Residue changes in an antibody Fv against a DUF4160 protein

The target is a bacterial DUF4160 domain-containing protein: MKATLRYFSKNRIQGRYVVELSIHEVAESRKYPDGIKYGLICRDLGTGDYVLMDNHHPKGPHVHVNDTEFTYDYVSDDQLIEDFKMLVLKELGLKL

The starting Fv, numbered sequentially along its heavy (HC) and light (LC) chains, is: VH: QVQLVQSGAEVKKPGSSVKVSCKASGGTFSNYAYNWVRQAPGQGLEWMGGISPVLDKANYAQKFQGRVTITADKSTSTAYMELSSLRSEDTAVYYCARVTKGSLTPTYGMGVWGQGTTVTVSS VL: QSVLTQPPSASGTPGQRVTISCSGSSSNIRYNSVNWYQQLPGTAPKLLIYDNNKRPSGVPDRFSGSKSGTSASLAISGLQSEDEADYYCAARESKLPVMVFGGGIKLTVL

In silico complex, binder last:
Amino acid sequence: MKATLRYFSKNRIQGRYVVELSIHEVAESRKYPDGIKYGLICRDLGTGDYVLMDNHHPKGPHVHVNDTEFTYDYVSDDQLIEDFKMLVLKELGLKL
Amino acid sequence: QVQLVQSGAEVKKPGSSVKVSCKASGGTFSNYAYNWVRQAPGQGLEWMGGISPVLDKANYAQKFQGRVTITADKSTSTAYMELSSLRSEDTAVYYCARVTKGSLTPTYGMGVWGQGTTVTVSS
Amino acid sequence: QSVLTQPPSASGTPGQRVTISCSGSSSNIRYNSVNWYQQLPGTAPKLLIYDNNKRPSGVPDRFSGSKSGTSASLAISGLQSEDEADYYCAARESKLPVMVFGGGIKLTVL
């Protein structure tokens, strides 16, 4: 088995924000050392601002807050989602 | 260049607590994660934990869970480490260190180091 | 006890190439970036290698890092007397927000 869905959500909020969360379980490997594949994004369609967290190969784990990039280490799905919500609140002013 | 300046040496009794400060200058404080690493006399380096100021979230090595608290004050660009219930084996030099790249988690290469703070625990 | 294993000491003579090893597992060295730190006597550690084989600005190119499987190596070519120091490997542990250090290796320049 290549990937097993663990969580998926896609919403439009206030007619302005698009939020998509995708978390899959995958085999542990050099590409996915935590055994997880994720993509989380919140985009403000009005300003073009966004928060992105994903670990897809070949780039690996990265976080974008507009033009600023950070590294990130996965611990659990709950922590990942909690950290994403905090970034969205802080940077876009949207409480998820 | 970024510099990390730590508070001065401390002498403590067993059972007490110590709080060490680490002030960052010359860079953007909140975009980086900060680590605490200690070294007992004649011993190797031991990672204690670290903090992401952006997330206001600390992570701890299991050995120190429950005794260590790591915090950050963005307004003063200062990270703190408090170790409680001190024992003689906590006698060590305590270092703070900043990761080399912006990070939301402390587990990346530590490119900038403080000068160290000697903590002596004796009765 | 250290999850990453390093021999306690190594030695070389000026001009030699020496290799310092670090052994771990799939959950650290194999799948995660390895960093190396140099610690001169009485000083704070200094980042020597990050991301397996990258050198920070100011680190001479005679220092190089590599890894194979669950082992990592630091090579020092053109050994100099000022290279006498303790050397530590470090890596993240998968699925954990923790760093682990090797036990350190004392390099003596004879």
């Amino acid at each position: 088995m290549k990937a097993t869905l663990r969580y998926f959500s896609k919403n439009r909020i206030q007619g302005r924000y698009v939020v998509e969360l995708s978390i899959h379980e995958v085999a542990e490997s050099r590409k996915y050392p935590d055994g997880i594949k994720y993509g989380l994004i919140c985009r403000d369609l009005g300003t073009g601002d966004y928060v992105l967290m994903d670990n897809h190969h070949p780039k690996g784990p990265h976080v974008h807050v507009n033009d600023t990039e950070f590294t990130y280490d996965y611990v659990s799905d709950d922590q990942l989602i909690e950290d994403f919500k905090m970034l969205v609140l802080k940077e876009l002013g949207l409480k998820l | 260049q970024v510099q990390l300046v730590q508070s001065g040496a401390e002498v403590k009794k067993p059972g007490s607590s110590v709080k060490v400060s680490c002030k960052a200058s010359g860079g953007t404080f909140s975009n980086y994660a900060y680590n605490w690493v200690r070294q007992a006399p004649g011993q190797g380096l031991e990672w204690m934990g670290g903090i992401s100021p952006v997330l206001d979230k600390a992570n701890y090595a299991q050995k120190f869970q429950g005794r260590v608290t790591i915090t950050a004050d963005k307004s003063t660009s200062t990270a703190y480490m408090e170790l409680s219930s001190l024992r003689s084996e906590d006698t060590a030099v305590y270092y703070c260190a900043r990761v080399t790249k912006g990070s939301l988690t402390p587990t990346y290469g530590m490119g900038v180091w403080g000068q160290g703070t000697t903590v002596t625990v004796s009765s | 006890q250290s999850v990453l294993t390093q021999p306690p000491s190594a030695s070389g003579t000026p001009g030699q190439r020496v290799t310092i090893s670090c052994s771990g597992s799939s959950s650290n060295i194999r799948y995660n970036s390895v960093n190396w730190y140099q610690q001169l006597p009485g000083t704070a550690p200094k980042l020597l290698i990050y991301d397996n084989n990258k050198r920070p600005s100011g680190v001479p190119d005679r220092f190089s890092g590599s890894k194979s499987g669950t082992s990592a190596s630091l090579a020092i070519s053109g050994l100099q007397s000022e290279d006498e120091a303790d050397y530590y490997c470090a890596a993240r542990e998968s699925k954990l927000p923790v760093m682990v250090f090797g036990g350190g290796i004392k390099l003596t320049v004879l």

All structures and effects on binding described here are computed predictions, not measurements.

The first mutant, LC Tyr31→Asp in CDR-L1, ranks far worse than the starting design. The tyrosine rests against target Ser29, Arg30 and Pro33, whereas with aspartate the Fv cannot be placed reliably. The change removes a broad ring and probably also brings a negative charge too near target Glu28.

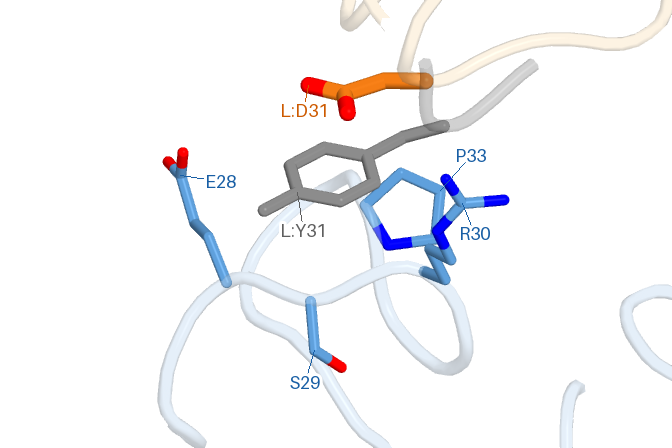
LC Tyr31→Asp, with the old side chain in gray, the new one in orange, and target Glu28, Ser29, Arg30 and Pro33 in blue. The close-ups each come from a single predicted structure, whose polar contacts are dashed; the text follows the consensus of the predictions, so the two can differ.

Pairing LC Tyr31→Arg with LC Lys95→Tyr in CDR-L3 gives a mutant that ranks better than the start. Arg31 trades the ring's packing for a salt bridge to target Glu28, formerly the partner of Lys95. Tyr95, like the lysine, touches and hydrogen-bonds to target Asp34, and it also lies against target Tyr74. Nearby, LC Arg92 loses its salt bridge to target Asp34. The pair plausibly succeeds by keeping a positive charge at Glu28 while adding aromatic contact, though neither change can be credited alone. This mutant becomes the current lead.

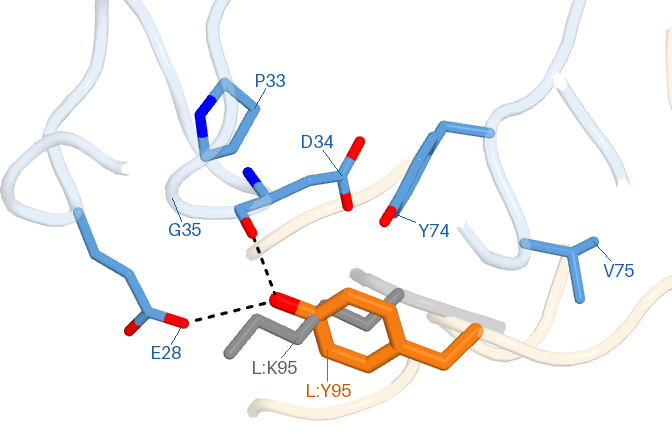
LC Lys95→Tyr beside target Glu28, Asp34 and Tyr74.

HC Thr107→His, in CDR-H3, ranks far worse than the current lead. The threonine hydrogen-bonds to target Asp73, and the mutant yields no trustworthy model of the complex. Histidine can form hydrogen bonds too, but its larger ring probably cannot reproduce the geometry of a short hydroxyl side chain.

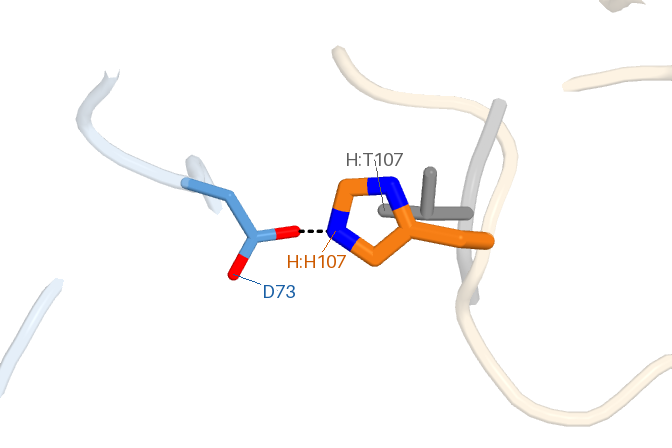
HC Thr107→His with target Asp73.

With LC Leu96→Met in CDR-L3, the ranking is essentially unchanged, and leucine stays. Either side chain only grazes target Val75, so exchanging one hydrophobic residue for another seems to matter little at this margin.

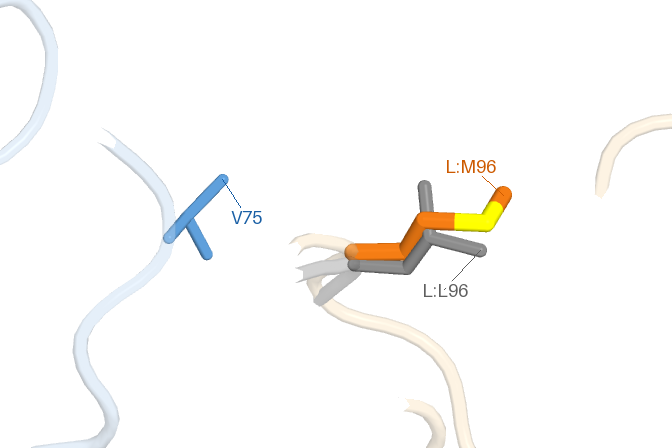
LC Leu96→Met near target Val75.

The CDR-H3 mutant HC Thr105→Arg ranks far worse. Threonine fits against target Tyr72 and Asp73, hydrogen-bonding to both the backbone and the side chain of the latter. Arginine might seem a natural partner for aspartate, but no dependable binding arrangement emerges. Its length is probably hard to accommodate so close to the target's main chain.

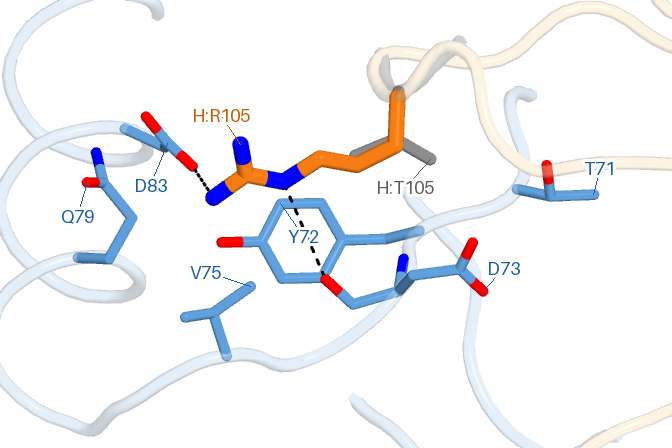
HC Thr105→Arg among target Tyr72, Asp73, Val75, Gln79 and Asp83.

In the same loop, HC Ser103→Val also ranks much worse. Serine hydrogen-bonds to target Thr71, while valine leaves the Fv's placement uncertain. Valine lacks the hydroxyl, and its branched bulk may also disturb the loop where it runs alongside the target.

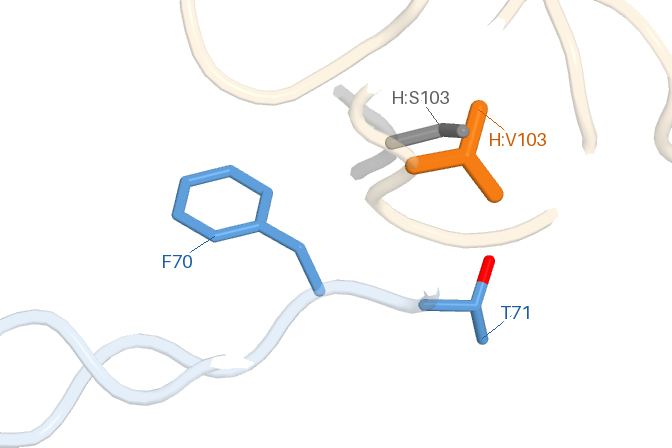
HC Ser103→Val next to target Phe70 and Thr71.

Introducing HC Leu55→Lys in CDR-H2 makes the design rank far worse. Leucine sits against Asp83, Met86 and Leu87 on a target helix, and the lysine mutant has no reliably predicted complex. Despite the nearby aspartate, this patch is largely nonpolar, and burying a charge against it is likely to be costly.

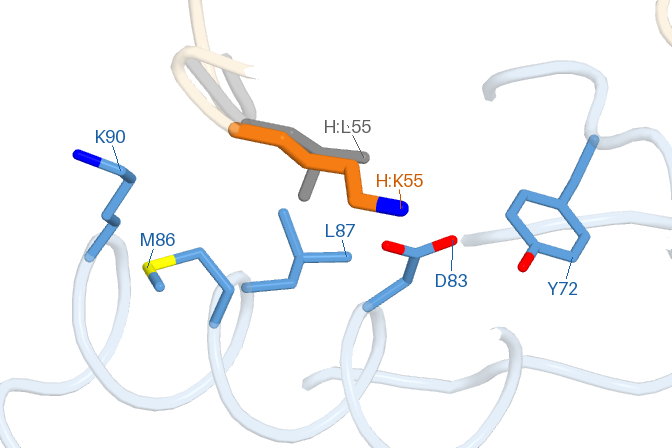
HC Leu55→Lys, overlaid on the current lead's pose, with target Asp83, Met86, Leu87 and Lys90.

A mutant combining HC Asn31→Asp in CDR-H1 with HC Thr107→Gly ranks far worse. In the current lead, Asn31 touches target Phe70 and Thr107 bonds to target Asp73, but the mutant's contacts cannot be assigned with confidence. Glycine has no hydroxyl to offer, and aspartate would put a charge beside an aromatic ring. Either change, or both, could be responsible.

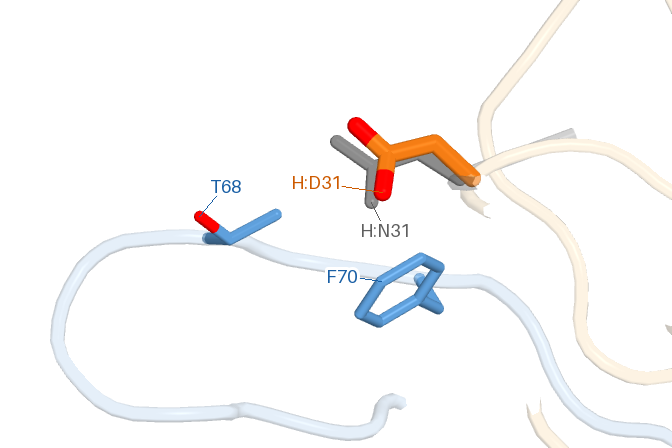
HC Asn31→Asp with target Thr68 and Phe70.

HC Leu104→Ile, an exchange of isomers in CDR-H3, ranks far worse. Both residues nestle against target Val63, Phe70 and Tyr72, and both form a main-chain hydrogen bond with the backbone of target Thr71. The contacts therefore do not explain the result. One possibility is that branching at the beta carbon, closer to the backbone, strains the loop.

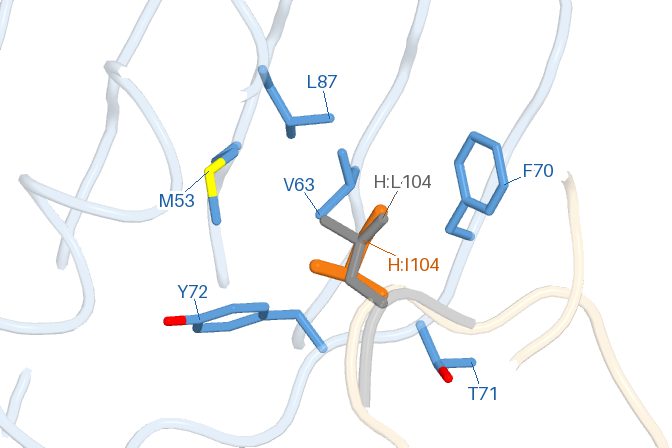
HC Leu104→Ile among target Val63, Phe70, Thr71, Tyr72 and Leu87.

HC Val54→Tyr, in CDR-H2, ranks better and joins the current lead. Valine reaches only target Phe70. Tyrosine keeps that contact, extends to Leu87 and Glu91 on the target helix, and hydrogen-bonds to Glu91. HC Leu104 also comes into contact with target Leu87. The ring appears well suited to spanning the nonpolar surface between strand and helix, with its hydroxyl meeting a carboxylate at the far edge.

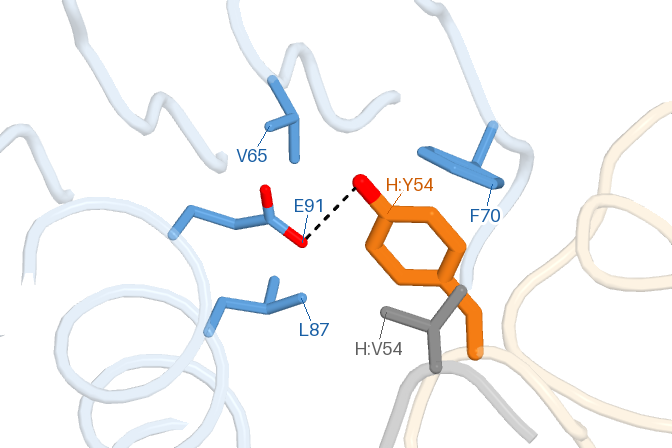
HC Val54→Tyr with target Val65, Phe70, Leu87 and Glu91.

Together, HC Leu104→Ile and LC Arg31→Asn rank far worse than the updated lead. Before the changes, Leu104 contacts target Val63, Phe70, Tyr72 and Leu87, and Arg31 pairs with target Glu28. Afterwards, no convincing complex is predicted. Neutral asparagine cannot form the salt bridge, but isoleucine was already damaging alone, so the cost of the LC change is unknown.

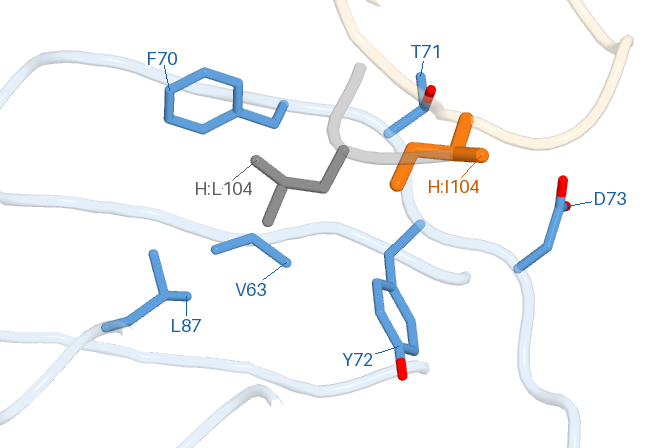
HC Leu104→Ile, overlaid on the current lead's pose, with target Val63, Phe70, Tyr72 and Leu87.

The mutant carrying HC Ser103→Thr ranks far worse. Threonine preserves serine's hydrogen bond to target Thr71, adds one to that residue's backbone, and presses against it. Nothing in these contacts accounts for the decline. Taken with the valine result, it suggests that a hydroxyl is not sufficient and that extra bulk is poorly tolerated here.

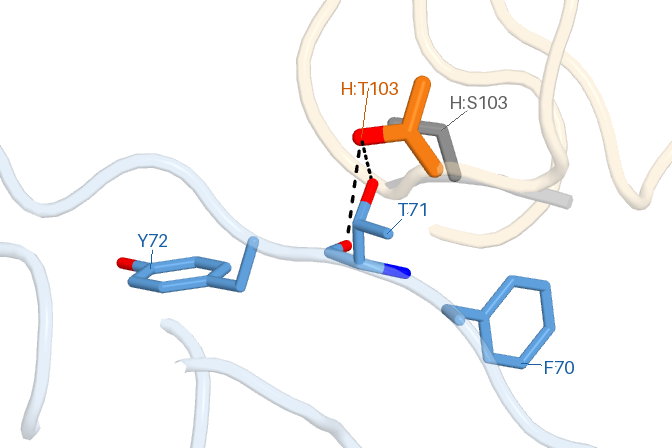
HC Ser103→Thr alongside target Phe70, Thr71 and Tyr72.

One position earlier in CDR-H3, HC Gly102→Gln ranks better and is carried forward. Glycine offers only a backbone-to-backbone hydrogen bond with target Thr71. Glutamine retains it, makes a further bond to Thr71 through its own backbone, hydrogen-bonds to the backbone of target Glu69, and lies against target Phe70. These gains along the target strand apparently outweigh the loss of the bond between HC Thr105 and the side chain of target Asp73.

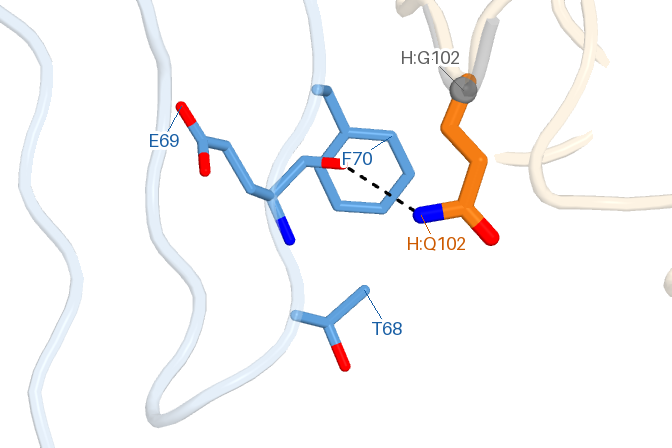
HC Gly102→Gln beside target Thr68, Glu69 and Phe70.

Against this lead, HC Ser103→Leu ranks far worse. Serine now bonds to both the backbone and the side chain of target Thr71, whereas leucine gives no credible placement of the Fv. Its side chain can make neither bond, and the result again fits a position that favors a small residue.

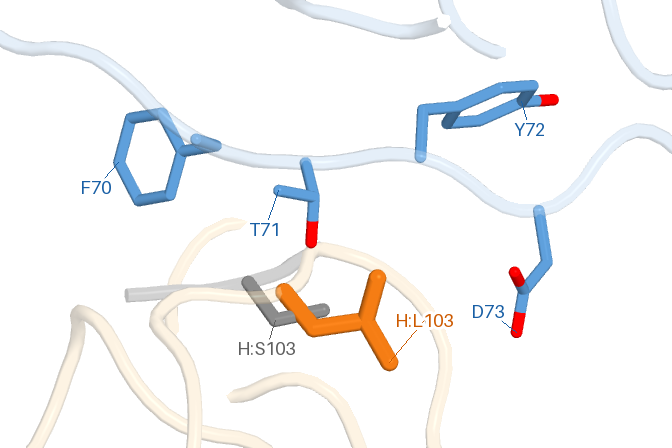
HC Ser103→Leu with target Phe70, Thr71, Tyr72 and Asp73.

When HC Ser103→Thr is combined with LC Leu96→Ile, the mutant ranks much worse. Thr103 keeps both bonds to target Thr71 and adds packing, while Ile96, like leucine, merely brushes target Val75. HC Thr105 regains its bond to target Asp73, but packing is lost between HC Lys101 and target Thr71, HC Gln102 and target Phe70, and LC Arg31 and target Glu28. Thr103 is the likelier cause, given its earlier effect alone, and it may act by shifting neighboring residues.

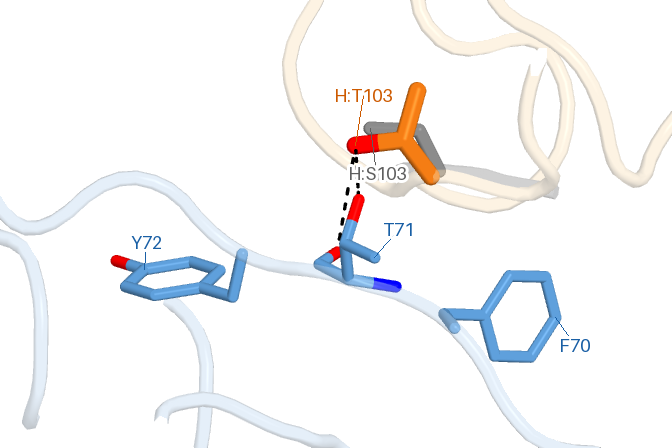
HC Ser103→Thr near target Phe70, Thr71 and Tyr72.

The best design overall carries HC Val54→Tyr, HC Gly102→Gln, LC Tyr31→Arg and LC Lys95→Tyr. It ranks far better than the start, and its interface is predicted with confidence. Its sequence is: VH: QVQLVQSGAEVKKPGSSVKVSCKASGGTFSNYAYNWVRQAPGQGLEWMGGISPYLDKANYAQKFQGRVTITADKSTSTAYMELSSLRSEDTAVYYCARVTKQSLTPTYGMGVWGQGTTVTVSS VL: QSVLTQPPSASGTPGQRVTISCSGSSSNIRRNSVNWYQQLPGTAPKLLIYDNNKRPSGVPDRFSGSKSGTSASLAISGLQSEDEADYYCAARESYLPVMVFGGGIKLTVL

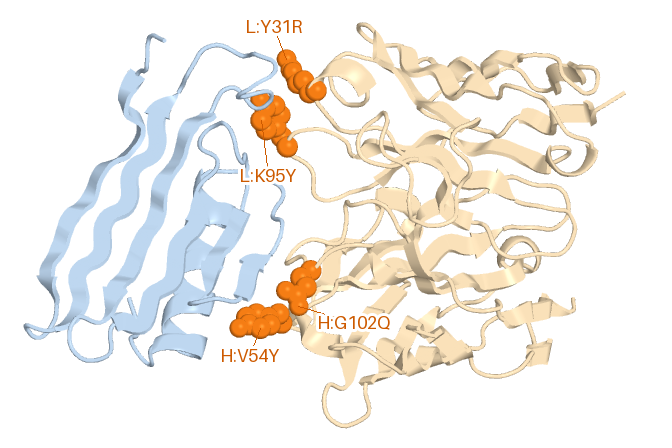
The whole final complex, with the target in pale blue, the Fv in pale orange, and side chains that differ from the start as orange spheres.

The predictions favor a binder whose CDR-H3 closely follows target Glu69 through Asp73, bonding to the backbone as well as to side chains. That means glutamine rather than glycine at HC 102, a small serine at HC 103, leucine at HC 104 against the hydrophobic cluster around target Phe70, and compact, hydrogen-bonding threonines at HC 105 and 107. At the target helix, they favor tyrosine at HC 54 and nonpolar leucine at HC 55, with the unvaried HC Lys57 pairing with target Asp83. In the light chain, the preferred combination is arginine at LC 31 for target Glu28 and tyrosine at LC 95 for target Asp34 and Tyr74, while peripheral LC 96 accepts methionine as readily as leucine.

The predictions disfavor aspartate at LC 31, lysine at HC 55, and the larger side chains tried at HC 103, 105 and 107. Even conservative changes, to threonine at HC 103 or isoleucine at HC 104, are best avoided, since both rank far worse while preserving their own modelled contacts.